User: What surface does this minibinder cover on its target, a MoaD/ThiS family protein from Aminivibrio?

Target: MQYTVRFFGVLAMNLGVTSGEAVVLELPENPVYGDVLDGIRERFAGHIPPSMWDEEAGCLHRGILAFGADGKFLARNRDLPLPGGGEVRFHLPLSGG

Starting binder: PTNEEIDKYGLLPIFARRVPKSSGFDADEFSRLAESYAAERGILVRVQVEDDDDEYLMVIVFIASELMKDVGFVLRLARELLQ

Co-folded model of the target and the binder:
Amino acid sequence: MQYTVRFFGVLAMNLGVTSGEAVVLELPENPVYGDVLDGIRERFAGHIPPSMWDEEAGCLHRGILAFGADGKFLARNRDLPLPGGGEVRFHLPLSGG
Amino acid sequence: PTNEEIDKYGLLPIFARRVPKSSGFDADEFSRLAESYAAERGILVRVQVEDDDDEYLMVIVFIASELMKDVGFVLRLARELLQ
Repeated sequence: MQYTVRFFGVLAMNLGVTSGEAVVLELPENPVYGDVLDGIRERFAGHIPPSMWDEEAGCLHRGILAFGADGKFLARNRDLPLPGGGEVRFHLPLSGG
Repeated sequence: PTNEEIDKYGLLPIFARRVPKSSGFDADEFSRLAESYAAERGILVRVQVEDDDDEYLMVIVFIASELMKDVGFVLRLARELLQ
């Protein structure tokens, strides 16, 4: 099934896309957040700076925020169920911890 | 804020911090103070506080993207409201 991700600001620059540009991923049915993360890694293979990825967690770096439906913050939990046919937006704040 | 609000006002997160739930952090008071501080300067700020896990909250402050150039404001906001 198709899922949309968008990267904003410096994240978009790092990945070679326009800020806010829709990037369409092909995911399994009934996706979980880990499916989105795996799709990103596959789609941008070779272009993800090491600083953007957390290999131990299998997620983007802890400083990168993810927002799902209606702007709901998504915790860094690969097993988080996602609605079908949705969108995830990624931001890097100026200051985070 | 909703994705609709973010798009309408060009909101960007400027600040995010994990806060222990055990710390006694008052999310409503923090949001009120942040909004009041920004309103005194005519600046749109939104605060979003959500669970990160069983032990932590994620506190996120958004500002209109055109205002990100006011570094002094961003730094004062962080100092006054998160420390």

Advisor: It covers a sheet surface that includes the target's Leu65, Phe67, Phe73, Arg89 and His91, along with the tail from Leu94 to Gly97. The binder's first strand pairs with that tail, its other strands lie over the hydrophobic residues, and its first helix reaches Arg89. All structures and binding effects here are computed predictions, not measurements.

User: What happens with Asp7Asn and Pro13Arg in the binder?

Advisor: The pair is predicted to be strongly deleterious, and the design has no reliable docked position. Asp7, in the first helix, forms a salt bridge with the target's Arg89, while Pro13, in the first strand, rests against its Leu65 and His91. Asparagine removes the charge and arginine adds charged bulk, so either could be responsible.

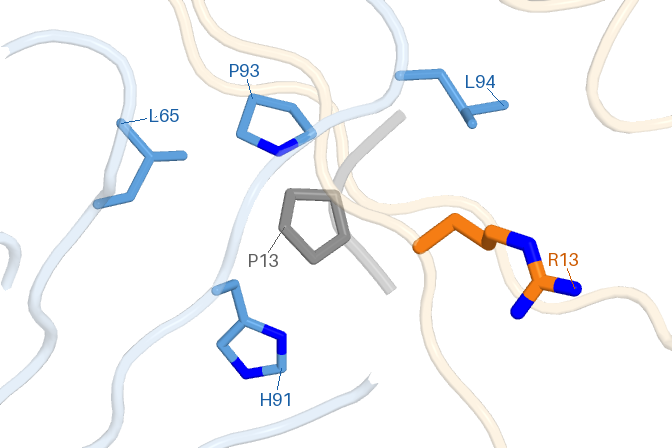
Pro13Arg overlaid on the earlier pose near the target's Leu65 and His91, with the old side chain gray, the new one orange and target residues blue. The close-ups each come from a single predicted structure, whose polar contacts are dashed; the discussion ignores those that don't recur across predictions.

User: And Pro13Thr alone?

Advisor: This too is predicted to be strongly deleterious, with no dependable pose. Threonine is small, so bulk seems an incomplete explanation. Proline's ring may both fit against Leu65 and His91 and hold the strand in shape.

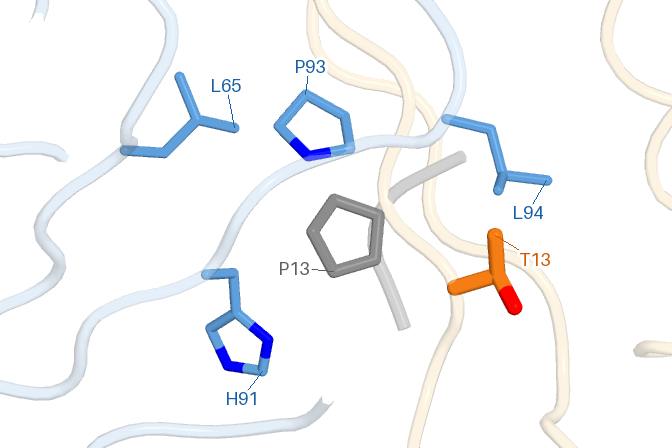
Pro13Thr overlaid on the earlier pose, with the target's Leu65, His91, Pro93 and Leu94.

User: What about Asp52Met in the second strand?

Advisor: It is predicted to be deleterious. Asp52 grazes the target's Phe73, Ala75 and Arg76, whereas methionine only brushes Phe73. Elsewhere the binder gains contacts with Ala69 and Pro93 but loses some with Leu65, Leu94 and the Phe73 backbone, suggesting a less favorable seating.

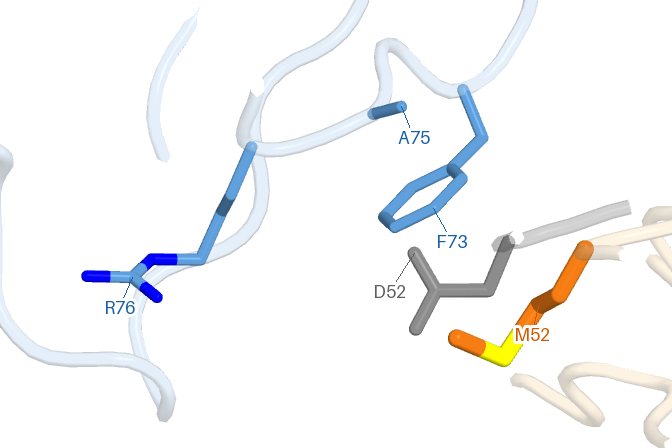
Asp52Met beside the target's Phe73, Ala75 and Arg76.

User: How do Phe15Tyr and Ile60Asp fare together?

Advisor: The prediction is strongly deleterious, and the binder's placement becomes uncertain. Phe15, in the first strand, lies against the target's Ser95; Ile60, in the third, meets its Leu65, Phe67 and Phe73. Burying a charge in that greasy patch is the likelier problem, though neither change is tested alone.

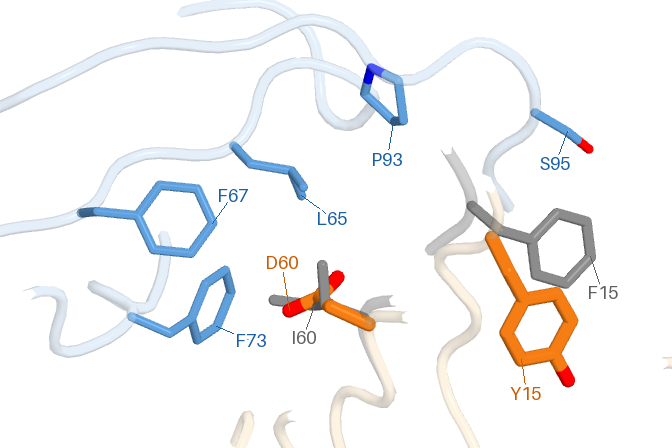
Ile60Asp and Phe15Tyr overlaid on the earlier pose, with the target's Leu65, Phe67, Phe73 and Ser95.

User: Does Leu12Ile in the first strand matter?

Advisor: It is predicted to be neutral. Leucine's faint contact with the target's His91 disappears, and the binder's Glu50 gains one with Lys72. The starting sequence remains the working design.

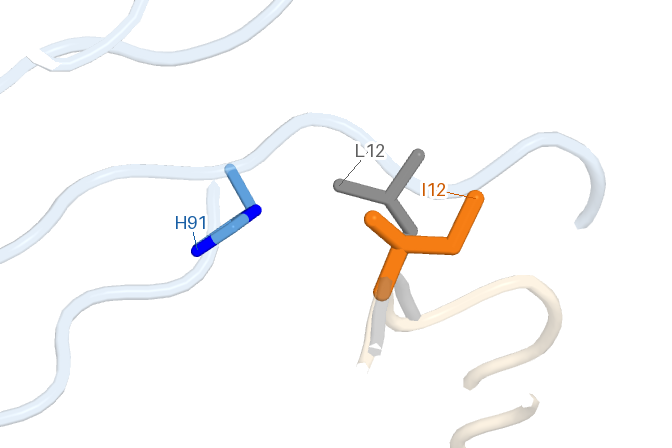
Leu12Ile near the target's His91.

User: What does Ala16Ser do, further along that strand?

Advisor: This change is predicted to be strongly beneficial, and it enters the working design. Like alanine, serine sits against the target's Leu65 and makes backbone hydrogen bonds with Ser95 and Gly97. The binder's Arg18 now bonds to Gly97, backbone to backbone, and its Glu50 forms a salt bridge with Lys72, although Pro13, Phe15 and Met68 lose some packing. Serine may favor longer pairing with the tail while staying small enough to fit.

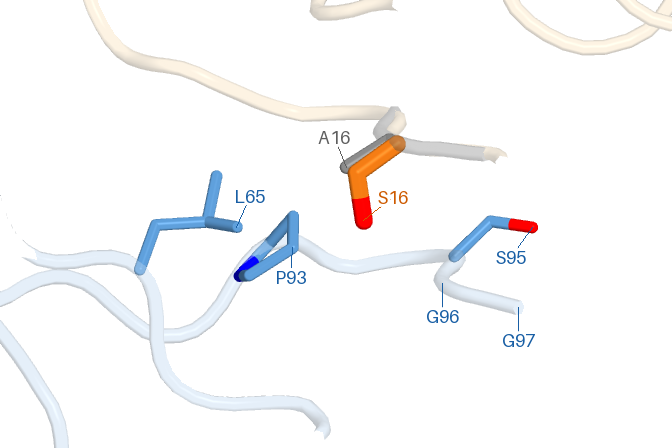
Ala16Ser with the target's Leu65, Ser95, Gly96 and Gly97.

User: How about Ile6His in the first helix?

Advisor: It is predicted to be strongly deleterious. Isoleucine just reaches the target's Arg89, histidine makes no lasting contact, and the binder's Thr2 loses its packing against Asp70. Perhaps the ring disturbs how the helix sits.

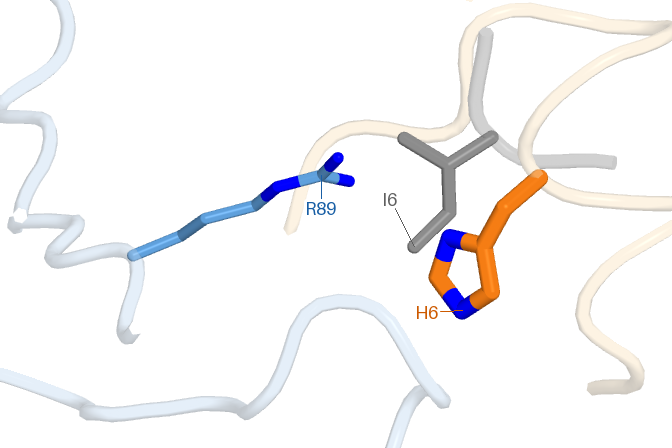
Ile6His near the target's Arg89.

User: And Thr2Ser, in the loop before that helix?

Advisor: A neutral effect is predicted, so threonine stays. It leans on the target's Asp70, while the smaller serine only skims Asp70 and Gly71. The methyl group appears dispensable.

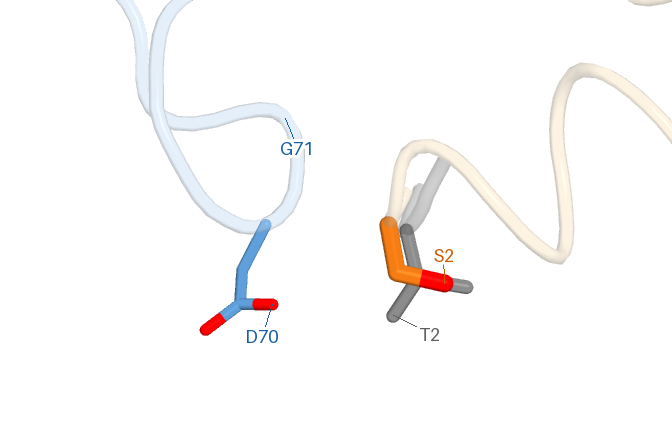
Thr2Ser beside the target's Asp70 and Gly71.

User: What comes of Pro1Gln with Glu50Trp?

Advisor: Together they are predicted to be strongly deleterious. At the binder's tip, either residue makes only glancing contact. In the second strand, tryptophan lies against the target's Lys72 and Phe73 but loses glutamate's salt bridge to the former and hydrogen bond to the latter's backbone. Other contacts with Asp70 and Gly71 also vanish. The lost polar bonds are a plausible cause, though Pro1Gln may contribute.

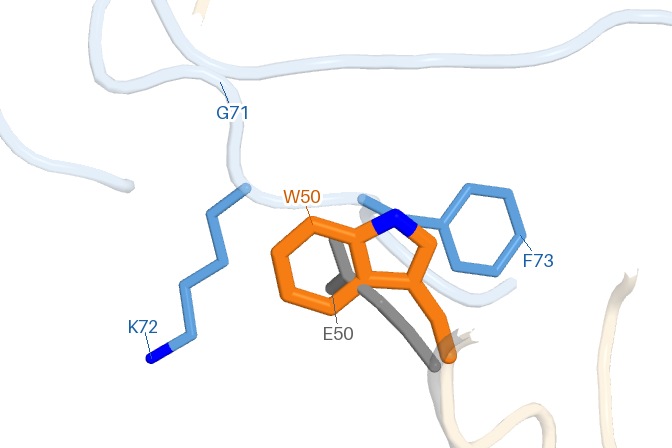
Glu50Trp with the target's Gly71, Lys72 and Phe73.

User: What about Leu12Thr with Tyr37Lys?

Advisor: The combination is predicted to be beneficial, and both changes join the working design. Threonine gives up leucine's slight touch on the target's His91, and position 37, in the second helix, has no consistent target contact before or after. The contacts don't explain the gain, and neither change can be credited alone.

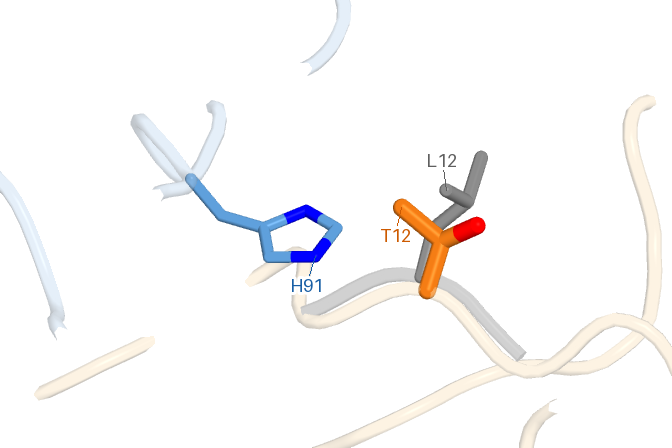
Leu12Thr near the target's His91.

User: Does Val71Ile in the third helix make a difference?

Advisor: It is predicted to be neutral and is not kept. Both hydrophobic side chains only graze the target's Leu94, so the extra carbon seems to add little.

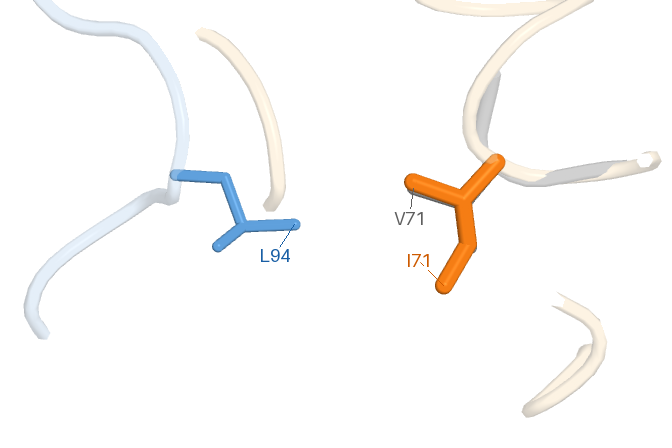
Val71Ile beside the target's Leu94.

User: And the binder's Leu67Ser?

Advisor: Again the prediction is neutral, and leucine stays. This loop position makes no persistent target contact with either side chain.

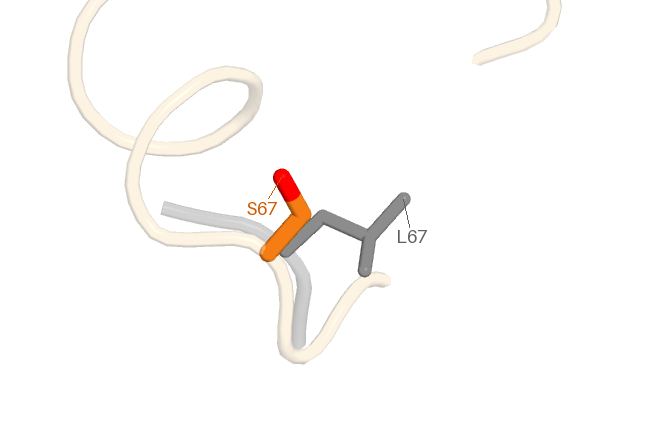
Leu67Ser, with no target residue near enough to show.

User: How does a design with Thr2Phe and Gln48Tyr fare?

Advisor: It is predicted to be strongly deleterious, with no trustworthy pose. In the working design, Thr2 brushes the target's Asp70, and Gln48, in the second strand, hydrogen-bonds to the backbone of Gly71. Either aromatic ring could crowd this turn of the target, and tyrosine may also forfeit the bond.

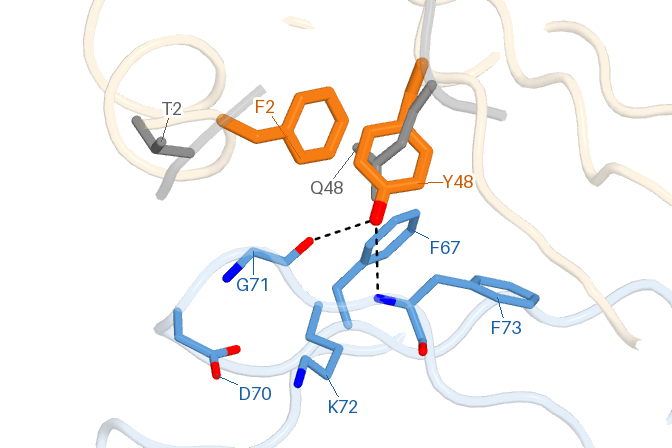
Gln48Tyr and Thr2Phe overlaid on the earlier pose, with the target's Phe67, Asp70, Gly71 and Phe73.

User: What about Gly10Lys, in the loop before the first strand?

Advisor: That is predicted to be neutral, so glycine remains. Neither residue engages the target steadily, which may explain why the added charge is tolerated.

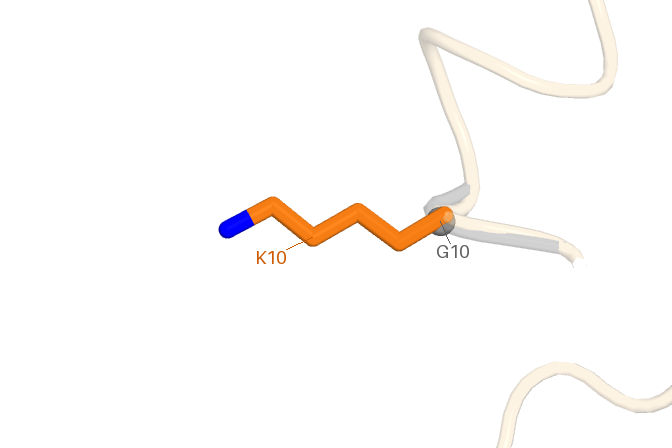
Gly10Lys, with no target residue close enough to draw.

User: What does Glu50Tyr do on its own?

Advisor: It is predicted to be strongly deleterious. Like tryptophan, tyrosine rests against the target's Lys72 and Phe73 but loses the salt bridge and the hydrogen bond to the backbone. A new bond from the binder's Asn3 to Ala69 does not make up for it. This suggests that aromatic packing cannot replace the carboxylate here.

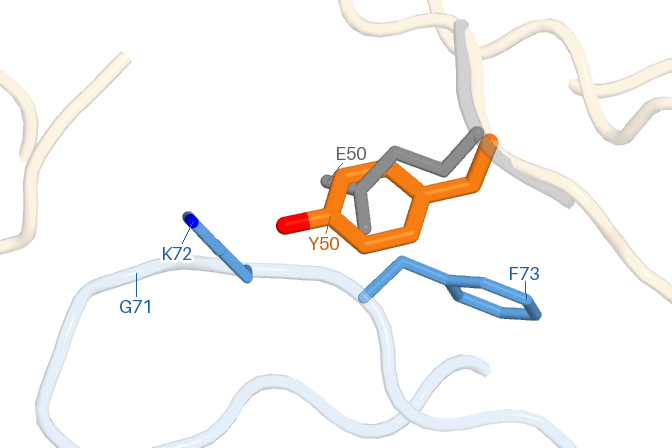
Glu50Tyr with the target's Gly71, Lys72 and Phe73.

User: And Pro13Arg with Arg79Tyr?

Advisor: This pair is predicted to be strongly deleterious, leaving the docking unresolved. The changes remove the proline that lies against the target's His91 and the third-helix arginine that hydrogen-bonds to Ser95. The result matches the other Pro13 replacements, so it says little about Arg79 itself.

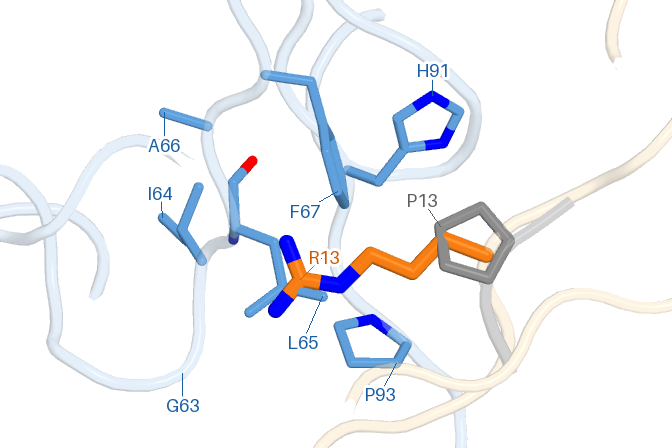
Pro13Arg overlaid on the earlier pose, with the target's Leu65, Phe67, His91 and Pro93.

User: How about Arg17His in the first strand?

Advisor: A deleterious effect is predicted. Histidine presses against the target's Gly97, which arginine only skims, so the contacts don't account for the loss.

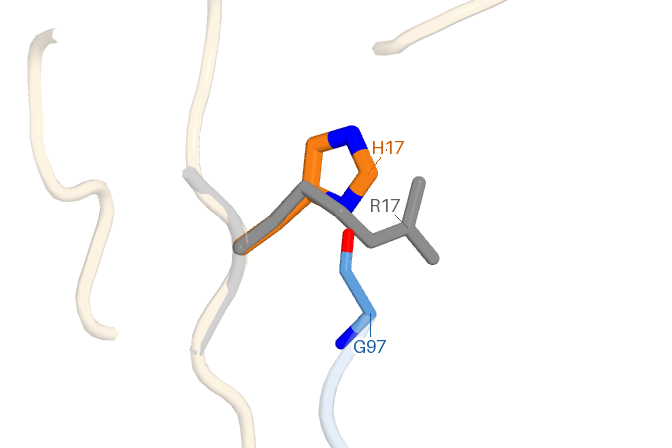
Arg17His beside the target's Gly97.

User: What does Ile6Val do?

Advisor: It is predicted to be beneficial and is carried into the working design. Valine touches the target's Arg89 lightly, as isoleucine does, so the contacts offer no explanation. Given the histidine result, a compact hydrophobic side chain may help the first helix settle.

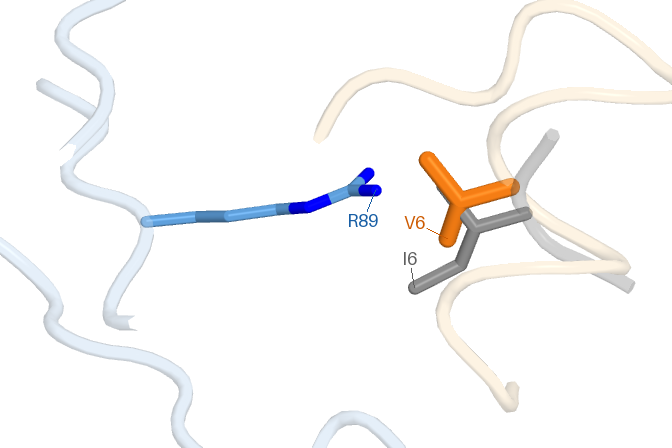
Ile6Val near the target's Arg89.

User: Which design is best overall?

Advisor: The one carrying Ile6Val, Leu12Thr, Ala16Ser and Tyr37Lys. It is predicted to be far better than the start, and its interface is modelled with confidence.

Final binder: PTNEEVDKYGLTPIFSRRVPKSSGFDADEFSRLAESKAAERGILVRVQVEDDDDEYLMVIVFIASELMKDVGFVLRLARELLQ

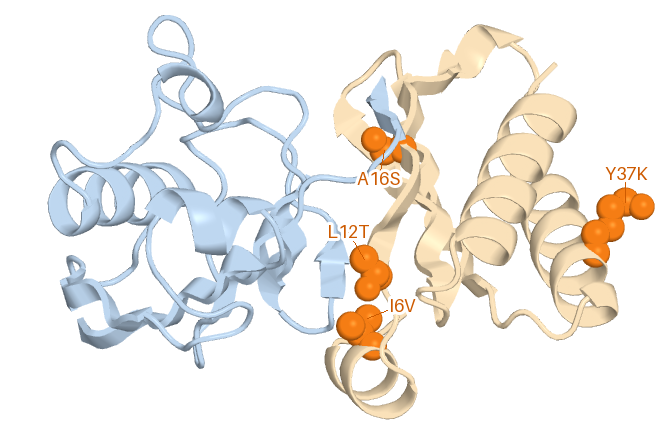
The final complex, with the target pale blue, the binder pale orange and the side chains that differ from the start as orange spheres.

User: So what does this target want from a binder?

Advisor: The predictions favor a strand that pairs with the target's tail through the backbones of binder residues 14, 16 and 18, with a small serine at 16 and proline at 13 against His91. Hydrophobic Met58, Ile60 and Phe62 cover the target's Leu65, Phe67 and Phe73 patch.

Around that core, they favor glutamate at binder position 50, bonding to the Phe73 backbone; its salt bridge to Lys72 appears in some models but not the final one. Valine is preferred at 6. The final binder also keeps Asp7 against the target's Arg89, and hydrogen bonds from Asn3 to Gly68, Gln48 to Gly71 and Arg79 to Ser95, though none of these is tested alone.

The predictions argue against replacing Pro13, or placing aromatics at 50, histidine at 6 or 17, or methionine at 52. On the weaker evidence of paired changes, they also disfavor a charge at 60 and bulky rings at 2 and 48.